# A nanobody against a bacterial SET domain protein

A phenylalanine in a loop near the target's C-terminus sat at this binding site, surrounded by nanobody side chains. The target was a SET domain-containing protein from Alphaproteobacteria. All structures and binding effects described here were computed, and none was measured in a laboratory.

Target sequence: MVEVKQSPLHGRGLYAAVEIAVGTKIGTWPALILSTEDTAHVKATRLYHYIFYVDENAEGAMRAAVAFGPISMCNHSPDANATFNVDATTATVTLCASRDIAAGEEVLIDYGDFAAEAV

Starting nanobody: QVQLQESGGGVVGPGGSLRLACAFSGRDISYYDMAWFRQTPGEERDFVAAIKWTDGSTSYGDFVEGRFTITRDNAKNTVNLQMNFLKPEDTADYYCAARVGGVRGRGPIYWGQGTQVTVSS

Backbone model:
Amino acid sequence: MVEVKQSPLHGRGLYAAVEIAVGTKIGTWPALILSTEDTAHVKATRLYHYIFYVDENAEGAMRAAVAFGPISMCNHSPDANATFNVDATTATVTLCASRDIAAGEEVLIDYGDFAAEAV
Amino acid sequence: QVQLQESGGGVVGPGGSLRLACAFSGRDISYYDMAWFRQTPGEERDFVAAIKWTDGSTSYGDFVEGRFTITRDNAKNTVNLQMNFLKPEDTADYYCAARVGGVRGRGPIYWGQGTQVTVSS
């Protein structure tokens, strides 16, 4: 349904291999749920560009998830065509189409920034 | 317990300056994107300024027109908004906002209680 494409000029992204109707579950992938301590350690690494928010404890320490699947190559748009959900109980990340996606179109999610282009 | 507390609002004449401060308690501000929004009665909140947790890069709403500056002090766990050349149109309640930064996903937005800025006509 989707494929990771690589370009020497543009890096990697997730692309629709076929038309995808709104509401389609594109995929569900296993994830490693990081402890709050491990999450804090990845801040200074390149890995933080690829992790997903899970939750915060009462002291404000965050847990994140590392997805083992092509969703980790999914790029950002404030006008995203897909949504994702992290389920810490099942240790999975699920990607769903939030509008119709044409074959060959890039699949994009909203990373949740405040900035004017992201809000 | 997580709290954002704004201060520094007040009444000022046109062309005047105010400095808003937002104290973030219960969380380490260095892990958060921080923002200021403003709201007039009956309107939705307007984006004023944001500062990213990673590199401290900033963005501003178009109406700011270079008059406001957002800064962050990680050691004091505060974010500030320096407001210069104030106009009557800047009259609003100003709200501090925080959301965990750097990761994919929509963590909750924490909102302050707001501080009133009034620019007298």
């Amino acid at each position: 349904m989707v494929e990771v494409k690589q370009s020497p000029l543009h890096g990697r992204g997730l692309y629709a291999a076929v038309e995808i109707a709104v509401g389609t579950k594109i995929g569900t992938w296993p994830a490693l749920i990081l402890s709050t301590e491990d999450t804090a350690h990845v801040k200074a690494t390149r890995l933080y560009h690829y992790i997903f928010y899970v939750d915060e404890n009462a002291e404000g320490a965050m847990r994140a998830a590392v997805a083992f699947g092509p969703i980790s190559m999914c790029n950002h748009s404030p006008d995203a065509n897909a949504t994702f959900n992290v389920d810490a109980t099942t240790a999975t990340v699920t990607l769903c189409a939030s509008r119709d996606i044409a074959a060959g179109e890039e699949v994009l999610i909203d990373y949740g920034d405040f900035a004017a282009e992201a809000v | 317990q997580v709290q954002l507390q704004e201060s520094g609002g007040g009444v000022v004449g046109p062309g005047g300056s105010l400095r808003l401060a937002c104290a973030f308690s219960g969380r380490d501000i260095s892990y958060y994107d921080m923002a200021w929004f403003r709201q007039t009665p009956g309107e939705e909140r307007d984006f004023v300024a944001a500062i990213k947790w990673t590199d401290g890069s900033t963005s501003y709403g178009d109406f700011v027109e270079g008059r406001f500056t957002i800064t962050r002090d990680n050691a004091k766990n505060t974010v500030n908004l320096q407001m210069n050349f104030l106009k009557p149109e800047d009259t609003a309640d100003y709200y501090c906002a925080a959301r965990v930064g750097g990761v994919r996903g929509r963590g909750p937005i924490y909102w302050g209680q707001g501080t009133q800025v009034t620019v007298s006509s």

Numbering runs sequentially along each chain, without an antibody scheme. Substitutions always belong to the binder, and the residues they contact belong to the target. That phenylalanine, target F114, lay against binder D33, A35, F37, A97, R99 and I109, while binder CDR3 paired backbone to backbone with target I51 and Y53.

Each design was built on, and compared with, the best design so far, and its substitutions were kept only where stated.

## Y31F/R104Q

In CDR1, Y31 rested on target K43. In CDR3, R104 lay against Y50, F52 and Y111 and hydrogen-bonded to the H49 and S72 backbones. Predicted binding was diminished by the pair. F31 still met K43, but Q104 no longer reached S72, suggesting that glutamine filled this aromatic pocket less well.

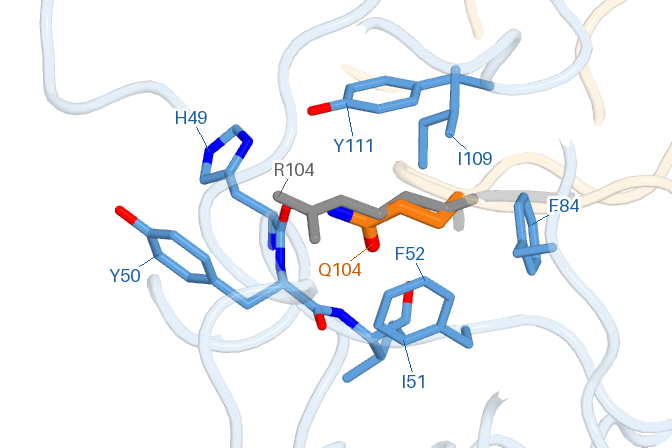
R104Q near target Y50, F52 and Y111, with the old side chain gray, the new one orange and target residues blue. In every panel, a dashed line is a polar contact in that particular model; some don't hold up in repeat predictions, and the text doesn't count them.

## S30L/G102R/G105D/G107Y

Binder S30 had no stable contact, G102 and G107 grazed target Y48 and Y53, and G105 bonded to the Y111 backbone. With these substitutions, the modelled hold loosened greatly. No reliable bound structure emerged; replacing so many glycines may have distorted CDR3.

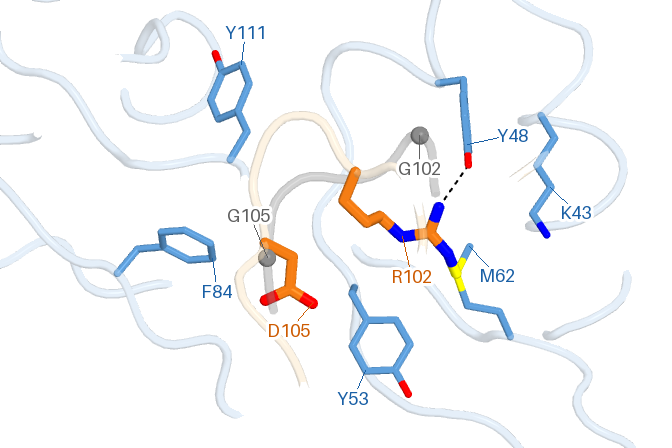
G102R and G105D with target Y48, Y53 and Y111.

## R104M/R106N

Binder R104 occupied the aromatic pocket, and R106 formed a salt bridge with target D110. The predicted interaction was essentially unaffected. The bridge disappeared, while M104 kept the backbone pairing and the packing on Y50, F52 and Y111. A long, flexible side chain apparently sufficed without arginine's charge.

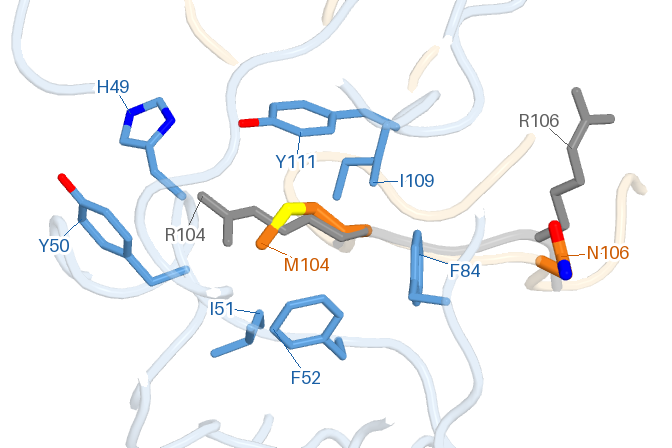
R104M and R106N with target Y50, F52 and Y111.

## V103I/G107R

Binder V103 sat against target I51, Y53 and M62, and G107 brushed Y53. Computed binding was enhanced, and this became the best design so far. I103 also reached Y48 and F52. R107 lay on Y53, bonded to the Y111 and G112 backbones and formed a salt bridge with D113. Fuller hydrophobic packing, the new polar contacts or both could have helped.

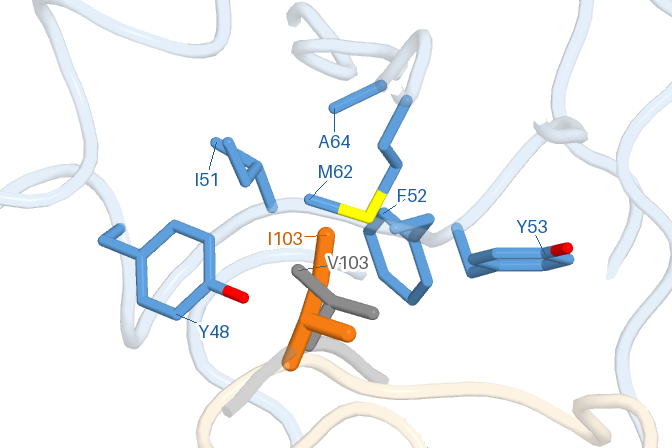
V103I among target Y48, I51, F52, Y53 and M62.

## G26S/Y31F/V100G/Y110D

Binder G26 had no lasting contact, Y31 touched target K43, V100 touched M62, and Y110 hydrogen-bonded to E56. With all four replaced, the predicted grip weakened sharply, and no dependable pose was found. Glycine offered M62 no side chain, and aspartate may have repelled E56.

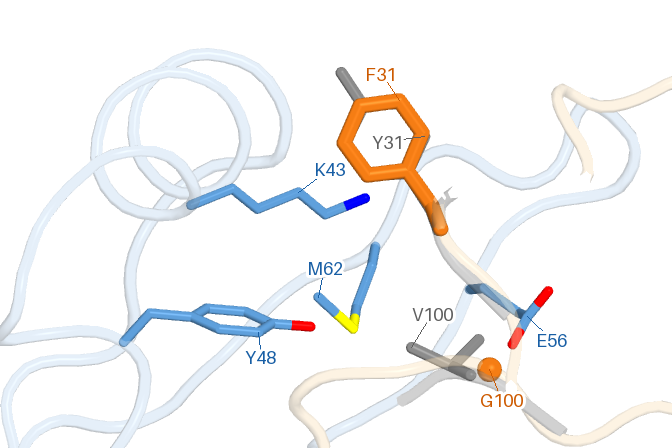
V100G and Y31F, laid onto the earlier design's pose, with target K43 and M62.

## A50W/I103F

In CDR2, A50 grazed target F114, while I103 filled the hydrophobic patch around I51. The modelled interaction stayed about the same. W50 packed on D113 and F114, and F103 extended to T39, K43 and A64. Binder K52 lost its salt bridge to D113, however, so gains and losses may have cancelled.

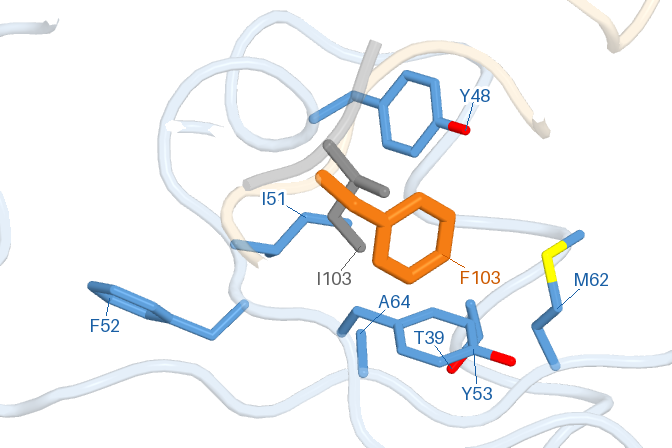
I103F with target T39, Y48, I51, M62 and A64.

## Y31F/M34F

Binder Y31 leaned on target K43, and M34 scarcely reached F114. Predicted binding improved, and both substitutions were carried forward. The contacts were unchanged and did not explain the gain, though F34 might have steadied CDR1 from within.

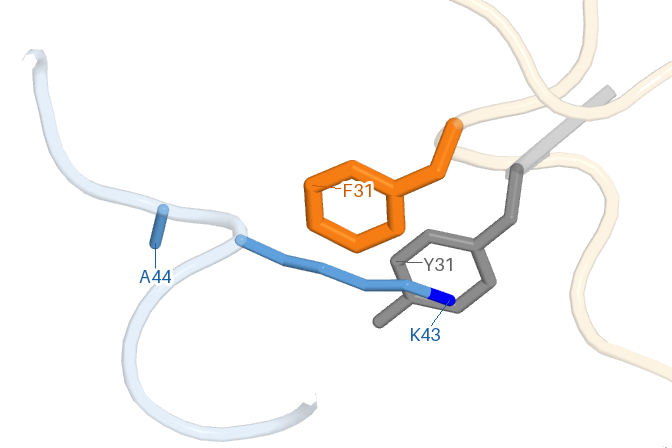
Y31F beside target K43 and A44.

## F34M/V100I

Binder F34 skimmed target F114, and V100 rested on M62. With these replaced, the computed hold loosened. M34 and I100 kept the same partners, but binder F31 left K43. That fitted a supporting role for F34, although V100I could equally have been responsible.

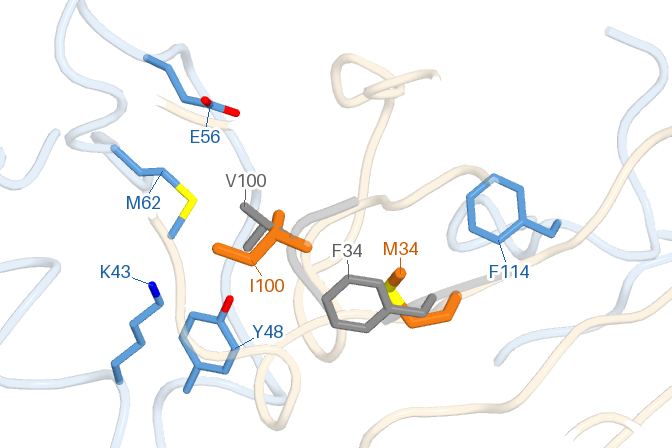
V100I and F34M with target M62 and F114.

## A35Y/G105Y

Binder A35 lay against target F114, and G105 paired with the Y111 backbone. The predicted interaction suffered badly, leaving no credible bound arrangement. Tyrosine was probably too bulky for one or both of these close approaches.

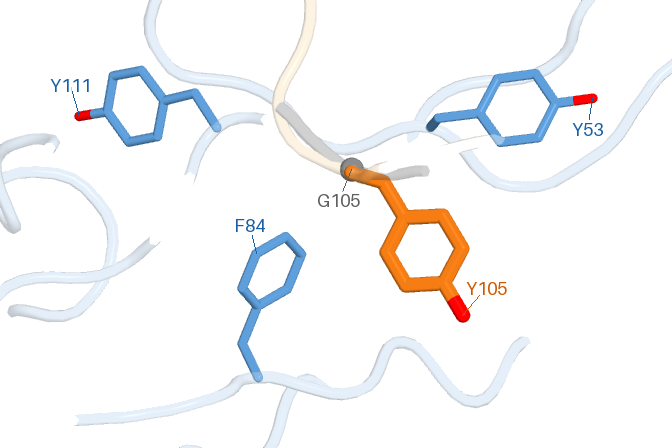
G105Y with target Y53, F84 and Y111.

## K52Q/G101S

Binder K52 formed a salt bridge with target D113, and the G101 backbone bonded to Y48. Modelled binding was diminished. S101 kept its bond and added one to K43, but Q52 lost steady contact, binder D33 left F114 and W53 left Y48. Losing the charge pair plausibly outweighed the new bond.

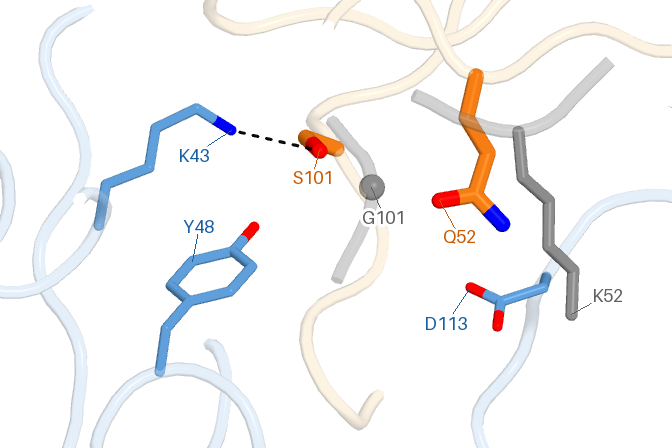
G101S and K52Q with target K43, Y48 and D113.

## R27L/W53I/A97I/R99Q

Binder R27 contacted target E59 and G60, W53 touched Y48, and A97 and R99 flanked F114, with R99 also bonding to G112. The hold was predicted to slacken. L27 and I53 made no stable contacts. I97 and Q99 stayed on F114, but framework residues F37 and F47 lost F114 and A115, perhaps because the larger I97 displaced that loop.

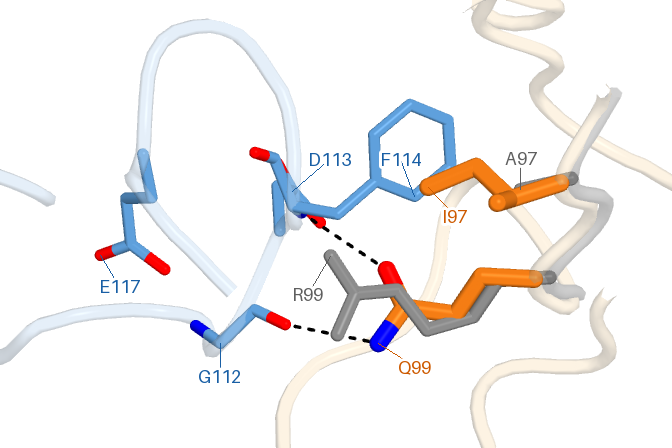
R99Q and A97I with target G112, D113 and F114.

## K52T/G105Y

Binder K52 paired with target D113, and G105 with the Y111 backbone. The computed interaction suffered severely, with no trustworthy pose. Every design that replaced G105 fared this way, suggesting a need for glycine there, although it was never changed alone.

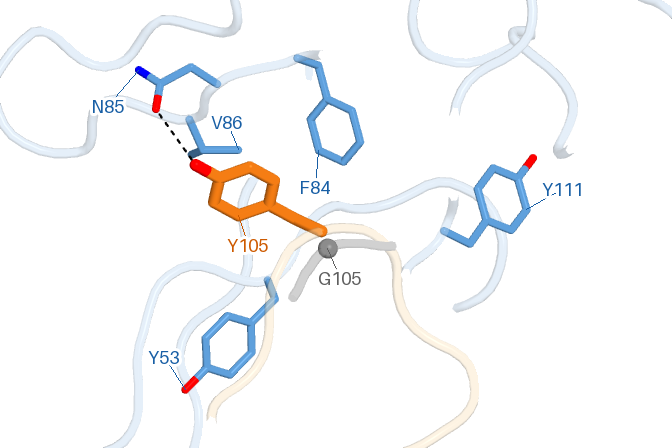
G105Y with target F84, N85, V86 and Y111.

## R99F/I103W

Binder R99 packed on target F114 and bonded to the G112 backbone, while I103 occupied the hydrophobic patch. Predicted binding was greatly diminished. F99 packed on D113 and F114 but could not supply the hydrogen bond, and W103 spread toward T39 and A64. Binder D33, K52 and W53 lost contacts, as though the large rings had shifted the nanobody.

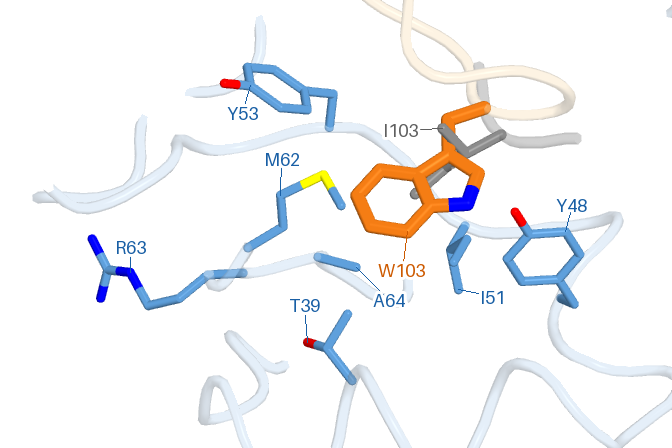
I103W with target T39, Y48, I51, Y53 and A64.

## W53S/V100D/I103L/R106Q

Binder W53 touched target Y48, V100 touched M62, I103 sat in the patch, and R106 now formed a salt bridge with E117. With these substitutions the modelled hold tightened, giving a new best design so far. D100 hydrogen-bonded to Y48 and packed on both Y48 and M62, while L103 reached A64. S53 and Q106 made little contact, so the gain more likely came from D100, L103 or both.

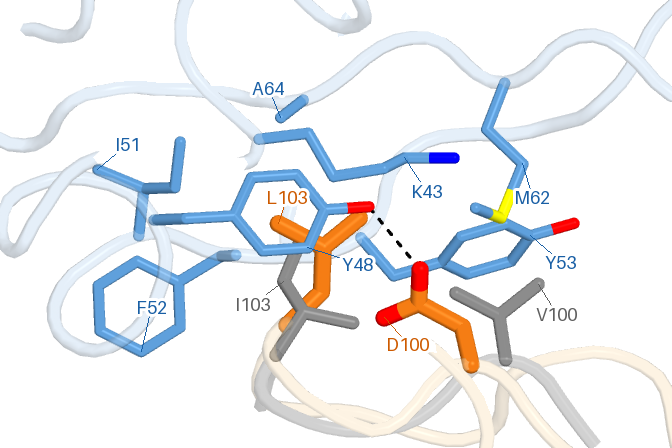
I103L and V100D with target Y48, I51, M62 and A64.

## G101L/Y110G

Binder G101 brushed target H49, and Y110 bonded to E56. The predicted interaction deteriorated greatly, and no convincing complex formed. Leucine may have strained the CDR3 turn, while glycine removed both the ring and the hydroxyl that served E56.

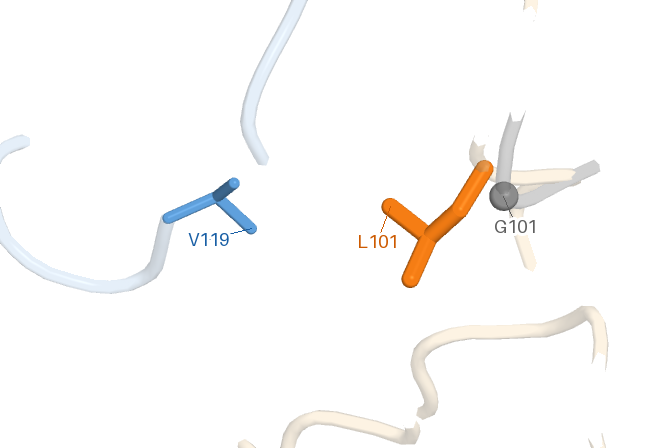
G101L with target V119.

## F31L/G101N

Binder F31 covered target K43 and A44, and G101 lay lightly against H49. Computed binding was reduced. L31 kept only K43, and N101 merely grazed Y48 and H49. The smaller leucine probably covered less surface, and asparagine offered little in exchange for glycine's flexibility.

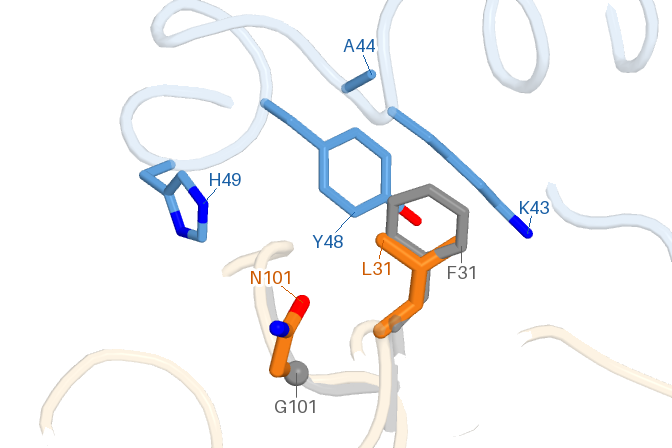
F31L and G101N with target K43, A44, Y48 and H49.

## F34L/T54I/D100V/R107G

Binder F34 and T54 skimmed target F114 and H49, D100 bonded to Y48, and R107 engaged Y53, Y111 and G112. Once these were replaced, the predicted hold loosened. L34 still skimmed F114 and I54 packed on H49, but V100 kept only M62, and G107 lost arginine's hydrogen bonds. Those polar losses were the likeliest cause.

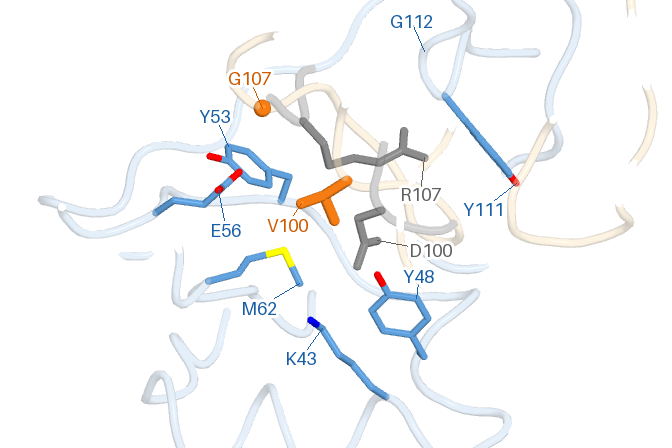
D100V and R107G with target Y48, Y53, M62, Y111 and G112.

## D100V/L103V

Binder D100 engaged target Y48 and M62, and L103 spanned the patch as far as A64. The modelled interaction suffered. V100 lost Y48 and V103 fell short of A64. This supported the value of the aspartate and leucine together, without separating their shares.

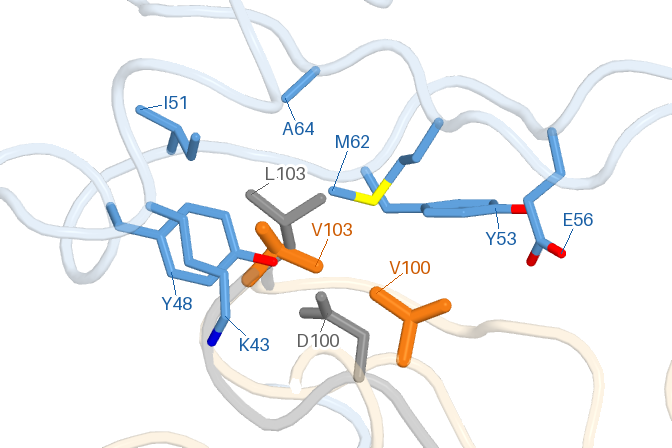
L103V and D100V with target Y48, I51, M62 and A64.

## R104T/Y110F

Binder R104 filled the aromatic pocket, and Y110 bonded to target E56. Predicted binding was diminished. T104 retained the backbone pairing and touched F52, F84 and Y111, but lost Y50 and the bonds to H49 and S72. F110, lacking a hydroxyl, left E56. Either the shorter reach or the missing hydroxyl could have accounted for the decline.

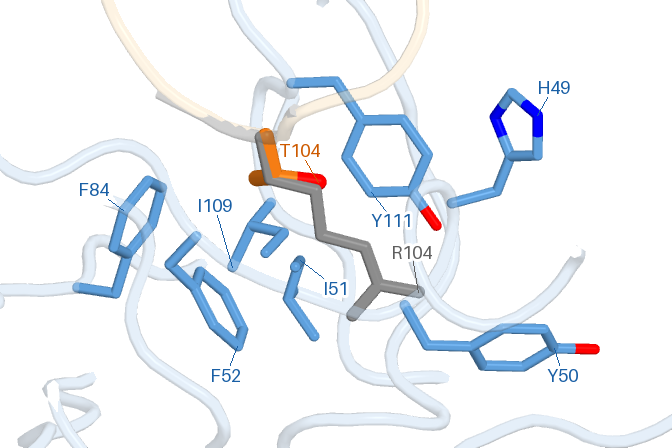
R104T with target Y50, F52, F84 and Y111.

## The final design and what the target favors

The best design overall carried Y31F/M34F/W53S/V100D/V103L/R106Q/G107R. It was predicted to bind far better than the starting nanobody, with a confidently modelled interface.

Final nanobody: QVQLQESGGGVVGPGGSLRLACAFSGRDISFYDFAWFRQTPGEERDFVAAIKSTDGSTSYGDFVEGRFTITRDNAKNTVNLQMNFLKPEDTADYYCAARDGGLRGQRPIYWGQGTQVTVSS

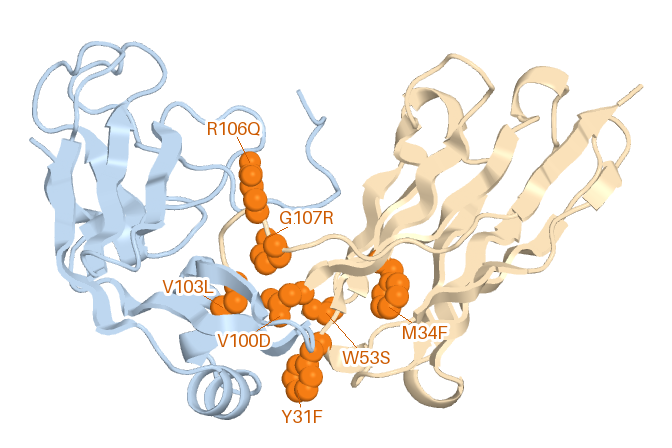
The final complex, with the target pale blue, the binder pale orange and side chains that differ from the start as orange spheres.

The predictions favored a CDR3 that paired with the backbone of target I51 and Y53. Binder position 103 suited a medium hydrophobic side chain such as leucine, and position 104 a long one, arginine or possibly methionine, among target Y50, F52 and Y111. Aspartate at 100, arginine at 107 and tyrosine at 110 supplied hydrogen bonds to target Y48, the Y111 and G112 backbones, and E56, respectively.

Around target F114, the predictions favored small binder residues at 35 and 97 alongside F37 and R99, with K52 facing target D113. The best designs carried phenylalanine at 31 and 34, whereas W53 and R106 appeared dispensable.

Most of these preferences were inferred from combined substitutions. With that caution, the predictions argued against replacing binder G101 or G105, shortening residue 104, removing the Y110 hydroxyl or the K52 charge, and putting large rings at 99 and 103 together.